Substitutions in a nanobody against an HdeA/HdeB family protein

The target was an HdeA/HdeB family protein from Asticcacaulis, or possibly one domain of it. The site lay mostly on helices and included a short loop.

Target sequence: MFGRLVMGMMLVAGAAQAQTAVPPAPVPQSSKQELEEFAKGCAAVYLMAADTAKGDDLSQAMVRGASTVDYYRQSTGLTAEQVNQAITDMRDRLTERLARNPQPSLKELRANCDAAFSRAGG

Starting nanobody (VHH): QVQLVESGGGLVQAGGSLRLSCAASGSDFSRMIVGWYRQAPGKQRELVAAITGGGSTMYADSVKGRFTLSRDNAKNTVYLQMNSLKPEDTAVYYCNVQARGVYWGQGTQVTVSS

The two are predicted to dock like this:
Amino acid sequence: MFGRLVMGMMLVAGAAQAQTAVPPAPVPQSSKQELEEFAKGCAAVYLMAADTAKGDDLSQAMVRGASTVDYYRQSTGLTAEQVNQAITDMRDRLTERLARNPQPSLKELRANCDAAFSRAGG
Amino acid sequence: QVQLVESGGGLVQAGGSLRLSCAASGSDFSRMIVGWYRQAPGKQRELVAAITGGGSTMYADSVKGRFTLSRDNAKNTVYLQMNSLKPEDTAVYYCNVQARGVYWGQGTQVTVSS
Repeated sequence: MFGRLVMGMMLVAGAAQAQTAVPPAPVPQSSKQELEEFAKGCAAVYLMAADTAKGDDLSQAMVRGASTVDYYRQSTGLTAEQVNQAITDMRDRLTERLARNPQPSLKELRANCDAAFSRAGG
Repeated sequence: QVQLVESGGGLVQAGGSLRLSCAASGSDFSRMIVGWYRQAPGKQRELVAAITGGGSTMYADSVKGRFTLSRDNAKNTVYLQMNSLKPEDTAVYYCNVQARGVYWGQGTQVTVSS
């Protein structure tokens, strides 16, 4: 799911998620590595969002999170253990960042990830 | 770091019941979010039901009222009770655990005959 959406939508993939307050929309010719870094960030964001989500929002966070992890694993060729370690490290970094500086918020970070899924239709 | 064992799949007639189990190894099971996904041949994997560490649940519309999740933190196990089974419930059912990472079981086949 995420891989098909990312290919159709990430033609405009942009800056690495760790650098900016609100990452820009993807740009054409995004490198595989840039898409992988975005996917790693979004996987962590969806895991963090699921902790407090309910109902349909929980469903969306879980489904999009799992699809994003699948894309990351397939694109990188990493083992499941290596993938989970990478996502855990990113989640730890985001948790620390949000504790120091709450902007951009988890909601804003998630919005960028959700936009990648929404653009698959457009 | 998390190992999952699914059980309880099998062949059942329409209208029947099955109970799937997902036992998880690893620390902090009480905080894990556990989901059941299913994948029928030729279809995308879909989330069927999920339960949070706090016990909140969600169910896909197609199974609401028929399937019930519960968790037993003392046994590190989540159960999916499936009642009033229909042939369209036929699929491989996967346990998914979301903790610090995402972990999948190997799947258990559920086949509902007409």

Every structure here was predicted, and every binding outcome was inferred from those predictions without measurement. Residues are numbered sequentially along each chain, not by an antibody scheme. Substituted residues always belong to the binder, and each design was made from the running best, initially the starting nanobody.

1. The first design changed Gln98 to Ile and Val102 to Tyr in CDR3. Gln98 had touched target Leu47 and Met62, while Val102 lay against Leu47 and Val69, its backbone hydrogen-bonded to Asn84. The modelled interaction was essentially unchanged, and neither substitution was kept. In a different pose, Ile98 met target Ala66 and the Tyr102 backbone bonded to Asp70 and Arg73, apparently an even trade.

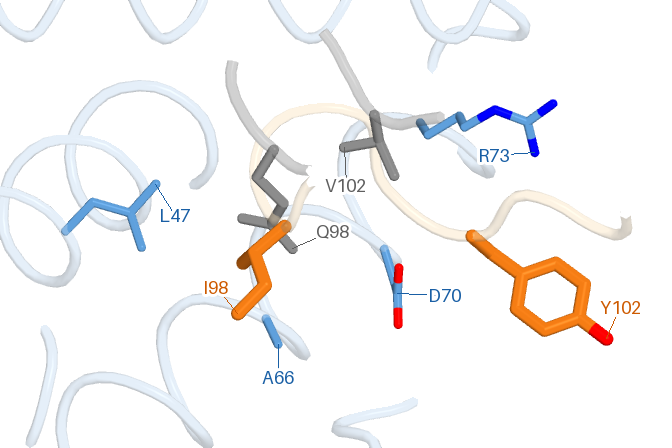
Gln98 to Ile and Val102 to Tyr, with old side chains gray, new ones orange, and target Leu47, Ala66, Asp70 and Arg73 blue. Each close-up shows one of several predicted models, with close polar atoms joined by dashes; the text follows the consensus of the predictions, so the two can differ.

2. Next came Ile33 to Phe in CDR1 and Asn96 to Lys in CDR3. Ile33 had rested on target Ala50 and Met62, and Asn96 grazed Met62. The modelled interaction became far weaker. No reliable pose emerged, though either larger side chain might have crowded Met62.

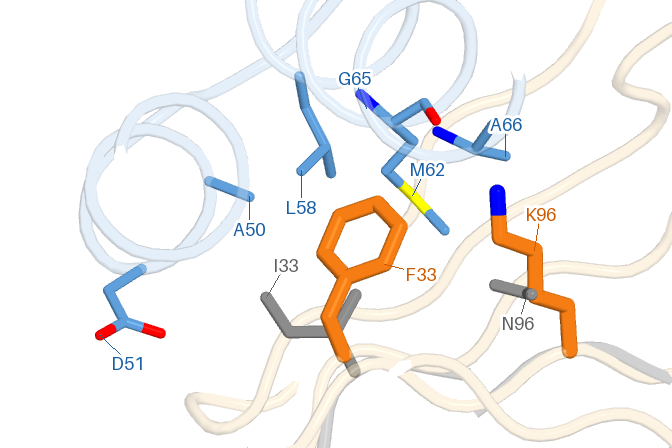
Ile33 to Phe and Asn96 to Lys, near target Ala50 and Met62.

3. The same neighbours of target Met62 were changed again, Ile33 to Asp and Asn96 to Arg. This greatly weakened the modelled interaction. The pose was uncertain, but charges beside a nonpolar methionine could have been costly.

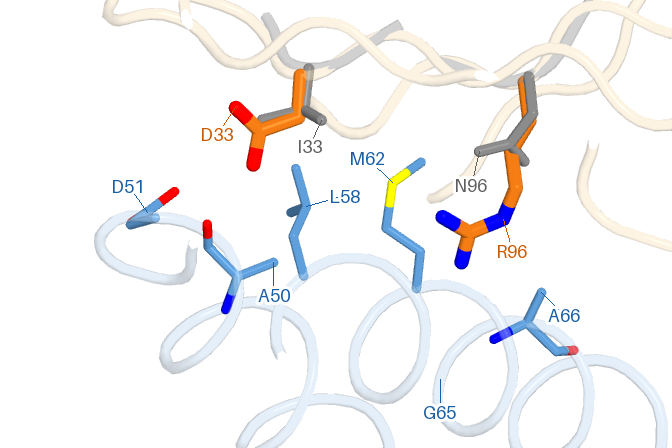
Ile33 to Asp and Asn96 to Arg, near target Asp51 and Met62.

4. Tyr103 to Arg replaced a CDR3 ring that lay against target Asn84. A much weaker modelled interaction followed. The binder could not be placed confidently, suggesting that flexible, charged arginine was a poor stand-in for the ring.

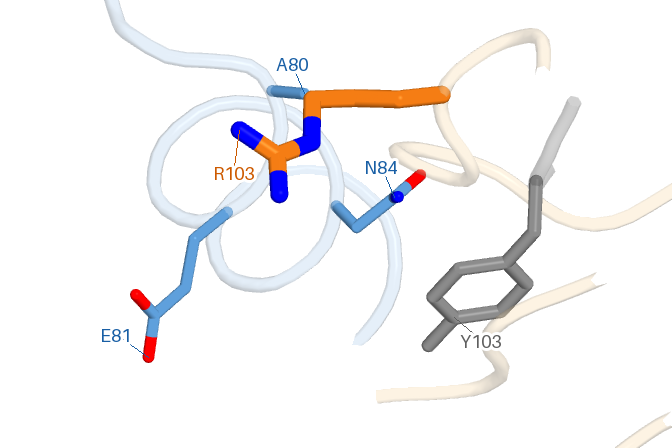
Tyr103 to Arg, with target Ala80, Glu81 and Asn84.

5. Ala99 to Ser added a hydroxyl to a CDR3 residue whose backbone hydrogen-bonded to target Arg91. The modelled interaction grew far stronger, and this design became the running best. Ser99 made the same bond, so its contacts did not explain the gain; perhaps the hydroxyl steadied the loop.

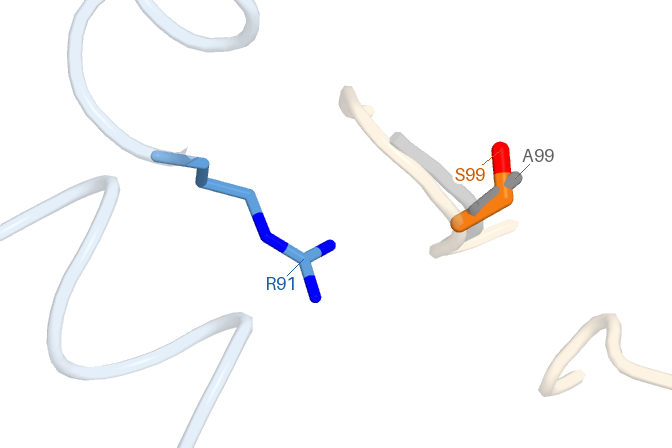
Ala99 to Ser, beside target Arg91.

6. Gln98 to Asn shortened a side chain that touched target Leu47 and Met62 and hydrogen-bonded to the Met62 backbone. The modelled interaction weakened sharply. There was no dependable pose, but an amide held one carbon closer to the loop may have fallen short of its partner.

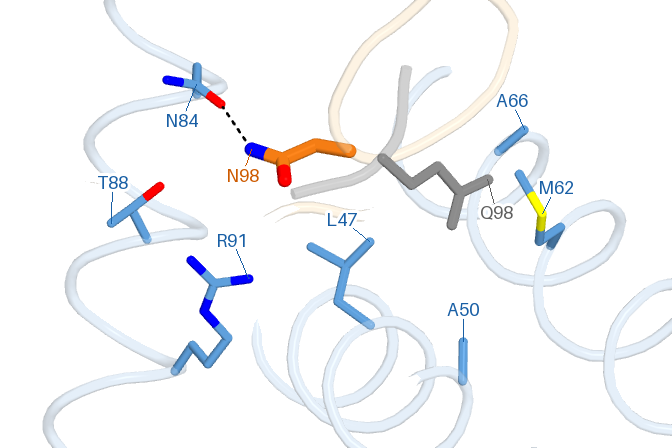
Gln98 to Asn, with target Leu47 and Met62.

7. In CDR3, Arg100 to Tyr replaced a residue that formed a salt bridge with target Asp92 and met Thr88 through packing and a backbone hydrogen bond. The modelled interaction came out far weaker. The pose shifted, Tyr100 only brushed target Val69, and the salt bridge from binder Arg45 to target Asp70 disappeared. Arginine had probably helped anchor the loop.

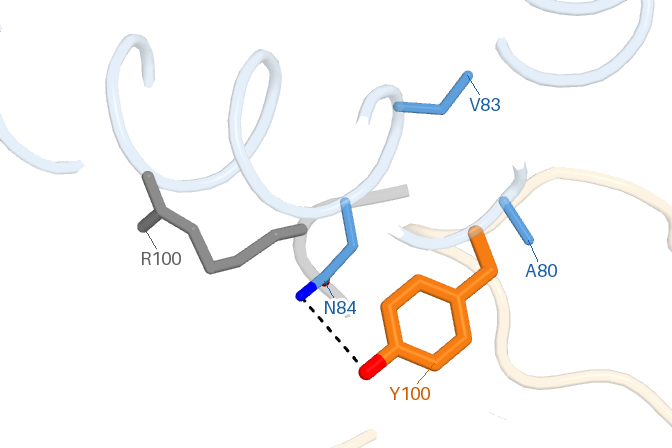
Arg100 to Tyr, with target Ala80, Val83 and Asn84.

8. Gly101 to Leu was paired with Tyr103 to Gln. The glycine had skimmed target Leu47, Asn84 and Thr88, and the tyrosine leaned on Asn84. Together they made the modelled interaction much weaker. Leu101 reached target Ala66, while Gln103 touched Ala80 and hydrogen-bonded to Asn84. These contacts apparently could not offset losses elsewhere, including the bond from binder Ser99 to target Arg91.

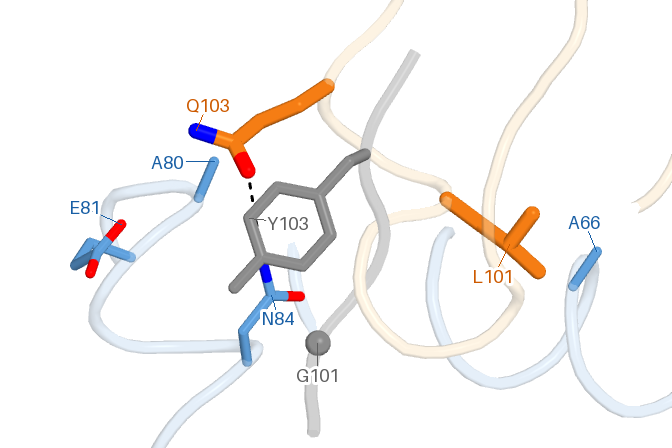
Gly101 to Leu and Tyr103 to Gln, with target Ala66, Ala80 and Asn84.

9. Tyr103 to Gln was then made alone, removing the ring beside target Asn84. The modelled interaction was far weaker, with no settled pose. Since arginine had fared similarly, the flat aromatic surface probably mattered here.

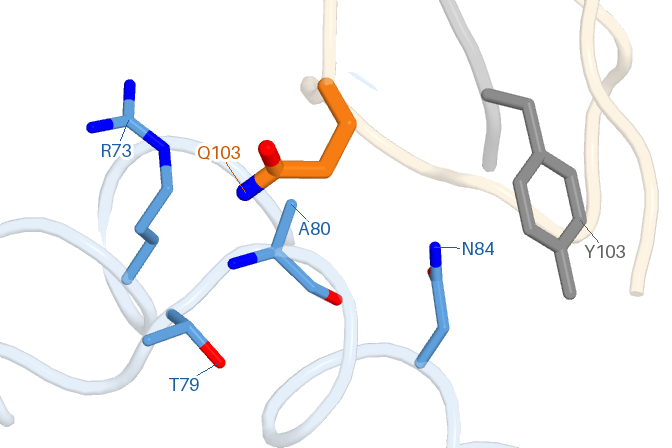
Tyr103 to Gln, near target Ala80 and Asn84.

10. Ile33 to Phe was combined with Gly101 to Leu. Ile33 had contacted target Ala50, Leu58 and Met62, and Gly101 sat lightly against Leu47, Asn84 and Thr88. The modelled interaction lost much of its strength, and the pose was unresolved. Added bulk at either position could have been responsible.

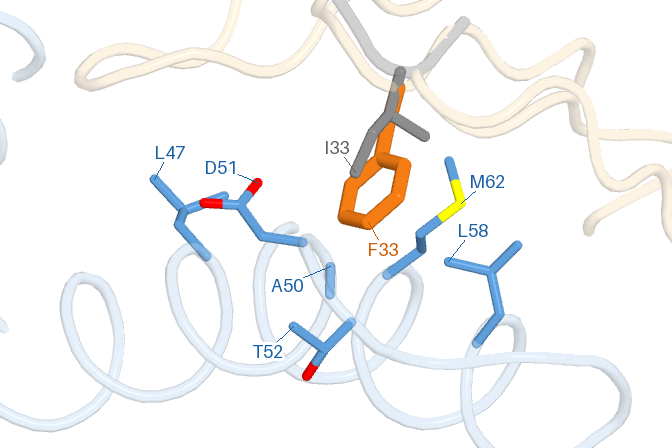
Ile33 to Phe, with target Ala50, Leu58 and Met62.

11. Gly53 to Ser, at a CDR2 position without steady target contact, accompanied Gln98 to Phe, which replaced the amide bonded to the backbone of target Met62. The modelled interaction got weaker. Ser53 found no lasting partner, while Phe98 spread across target Leu47, Ala50, Met62 and Gly65. Broader packing may not have repaid the lost amide, even though binder Tyr37 now bonded to that backbone.

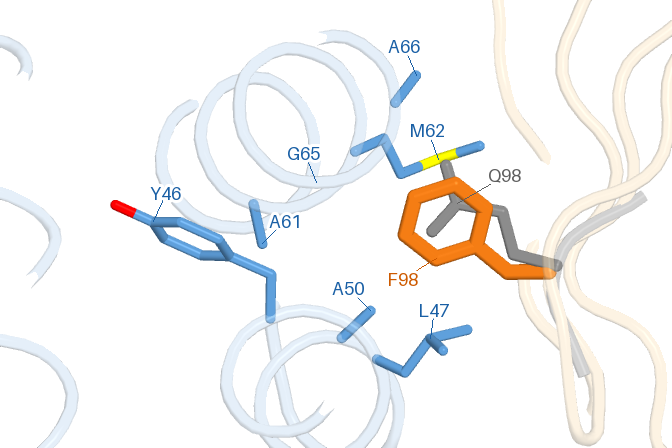
Gln98 to Phe, with target Leu47, Ala50, Met62 and Gly65.

12. Gly101 to Gln introduced a side chain where CDR3 passed close to target Leu47, Asn84 and Thr88. The result was a far weaker modelled interaction and no trustworthy pose. The loop may have needed glycine's small size or its backbone freedom.

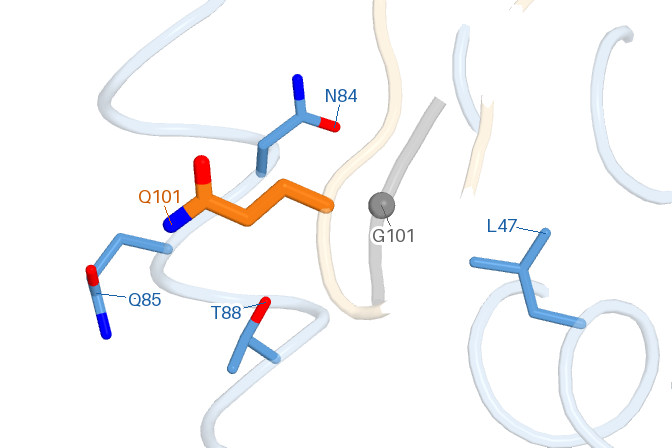
Gly101 to Gln, near target Leu47, Asn84 and Thr88.

13. Ile33 to Thr trimmed the side chain on target Ala50, Leu58 and Met62, while Ser99 to Ala restored the original residue beside Arg91. The modelled interaction weakened greatly. Thr33 retained only target Met62, and Ala99 kept the backbone bond. Given design 5, losing the serine could have sufficed to explain the drop.

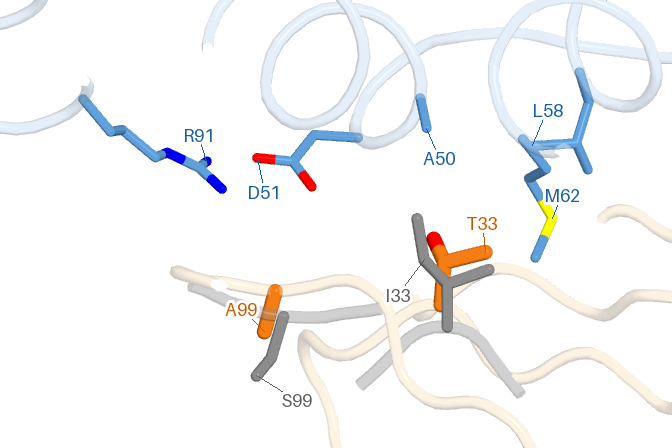
Ile33 to Thr and Ser99 to Ala, with target Met62 and Arg91.

14. Ile33 to Ala cut back the same nonpolar side chain, and Arg100 to Gln removed the charge paired with target Asp92. This left the modelled interaction much weaker. Ala33 touched only target Met62; Gln100 preserved the Thr88 contacts but lacked the salt bridge. That loss was a plausible cause, although neither substitution was isolated.

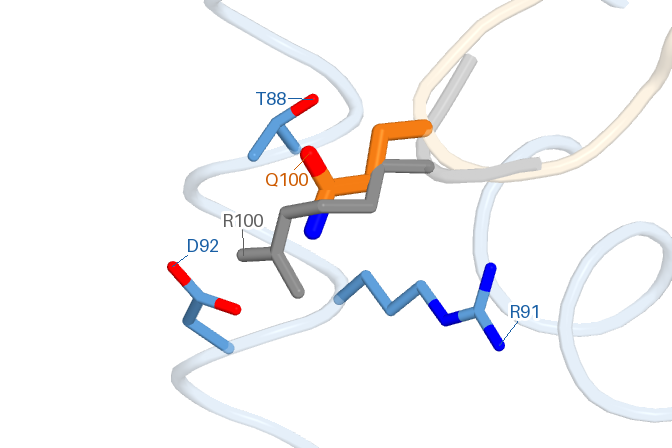
Arg100 to Gln, with target Thr88, Arg91 and Asp92.

15. Ser99 to Ala and Arg100 to Leu altered the pair that engaged target Thr88, Arg91 and Asp92. The modelled interaction was far weaker. In a shifted pose, Ala99 merely grazed target Leu47 and Asn84, and Leu100 had no steady partner. Losing both hydroxyl and charge probably loosened this end of CDR3.

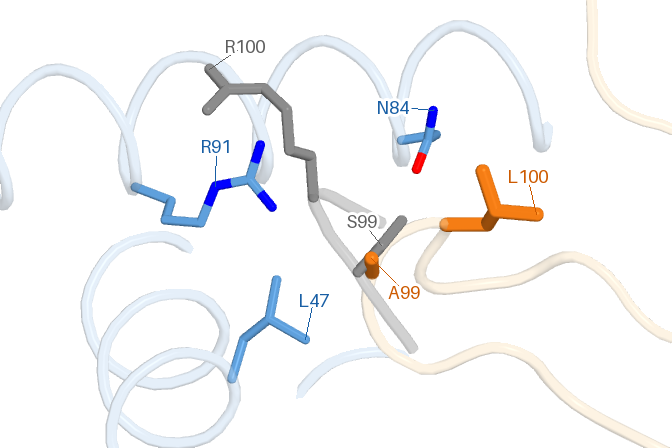
Ser99 to Ala and Arg100 to Leu, with target Leu47, Asn84 and Arg91.

16. Arg100 to Met put a long, uncharged side chain in place of the one contacting target Thr88 and Asp92. A large weakening of the modelled interaction resulted. The binder moved, Met100 settled on target Asn84, and binder Ser99 lost its bond to target Arg91. Length without charge seemed insufficient.

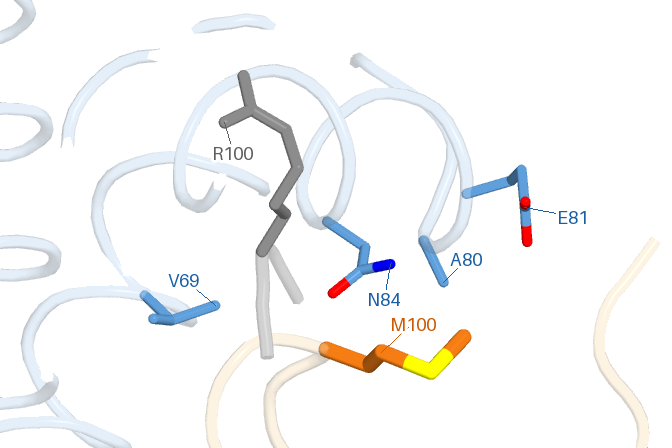
Arg100 to Met, near target Val69 and Asn84.

17. Ile33 to Thr was joined by Met58 to Ser in CDR2. Ile33 had covered target Ala50, Leu58 and Met62, and Met58 rested on target Ser59. The modelled interaction strengthened, and both substitutions entered the running best. Thr33 touched only target Met62, but Ser58 nestled against target Gly55 and Leu58, hydrogen-bonding to Ser59 and the Gly55 backbone. A small hydroxyl plausibly suited this junction of loop and helix, though it was never tested alone.

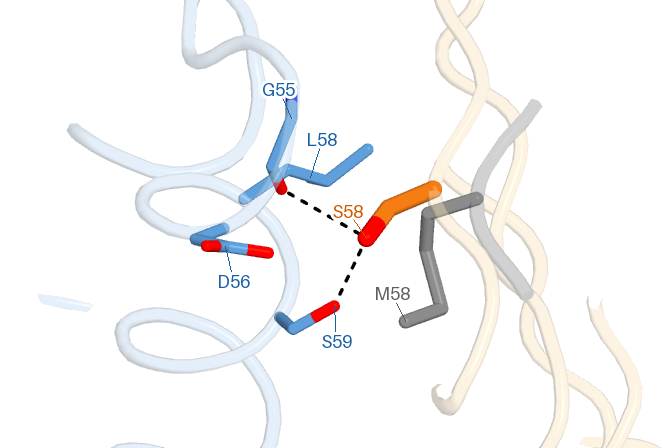
Met58 to Ser, with target Gly55, Leu58 and Ser59.

18. Ser58 to Phe and Gln98 to Arg replaced the serine bonded to target Gly55 and Ser59 and the glutamine bonded to Met62. The modelled interaction became much weaker. No convincing pose remained; either bulky replacement might have disrupted a close polar fit.

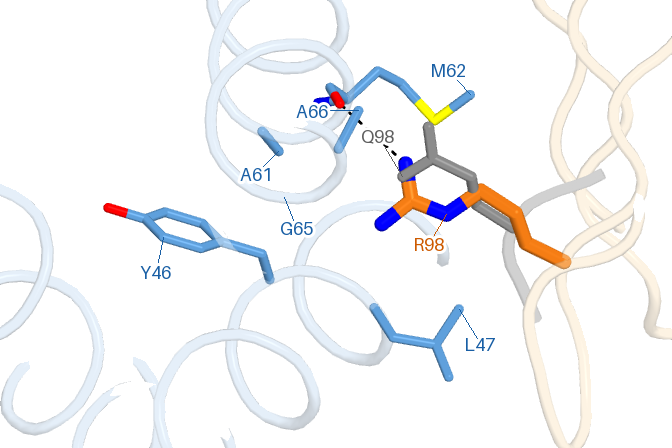
Gln98 to Arg, near target Leu47 and Met62.

19. Thr33 to Asn and Val34 to Phe changed adjacent CDR1 residues, the first resting on target Met62 and the second scarcely reaching it. The modelled interaction got stronger, and both were kept. Asn33 hydrogen-bonded to target Asp51, Phe34 still only grazed Met62, and binder Ser58 lost its bond to target Gly55. The new amide bond may have helped, but so might an indirect effect of Phe34.

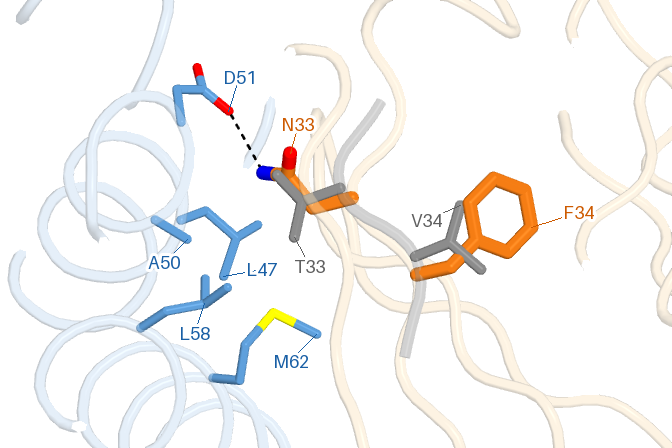
Thr33 to Asn and Val34 to Phe, with target Asp51 and Met62.

Design 19 was the best overall, carrying Ile33 to Asn, Val34 to Phe, Met58 to Ser and Ala99 to Ser. Its modelled interaction was far stronger than the starting nanobody's, and its interface was confidently predicted.

Final sequence: QVQLVESGGGLVQAGGSLRLSCAASGSDFSRMNFGWYRQAPGKQRELVAAITGGGSTSYADSVKGRFTLSRDNAKNTVYLQMNSLKPEDTAVYYCNVQSRGVYWGQGTQVTVSS

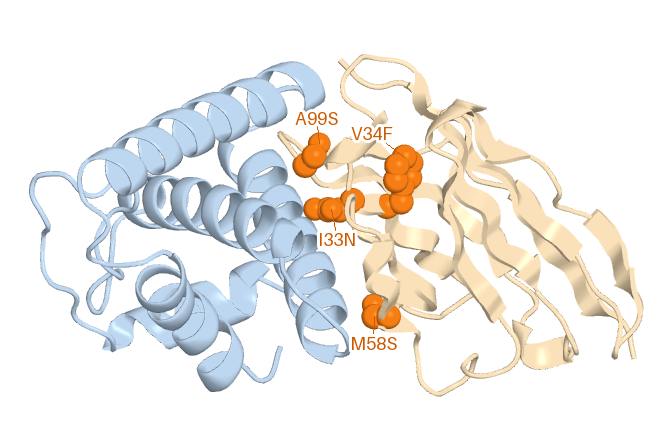
The final complex, with the target pale blue, the binder pale orange and the substituted side chains as orange spheres.

For this target, the predictions favored an interface carried largely by CDR3. The preferred binder residues were glutamine at 98 to reach the backbone of target Met62, serine at 99, positively charged arginine at 100 opposite target Asp92, glycine at 101 and aromatic tyrosine at 103 against target Asn84. Binder Val102 supplied nonpolar packing on target Leu47 and Val69.

Outside that loop, the predictions favored compact hydrogen-bonding residues, with serine at 58 facing target Ser59 and asparagine at 33, accompanied by Phe34, facing target Asp51. Each of these arrived in a paired substitution, so its individual share remained uncertain. The clearest changes to avoid, by the same predictions, were shortening binder Gln98, neutralizing Arg100, enlarging Gly101 and removing the ring of Tyr103.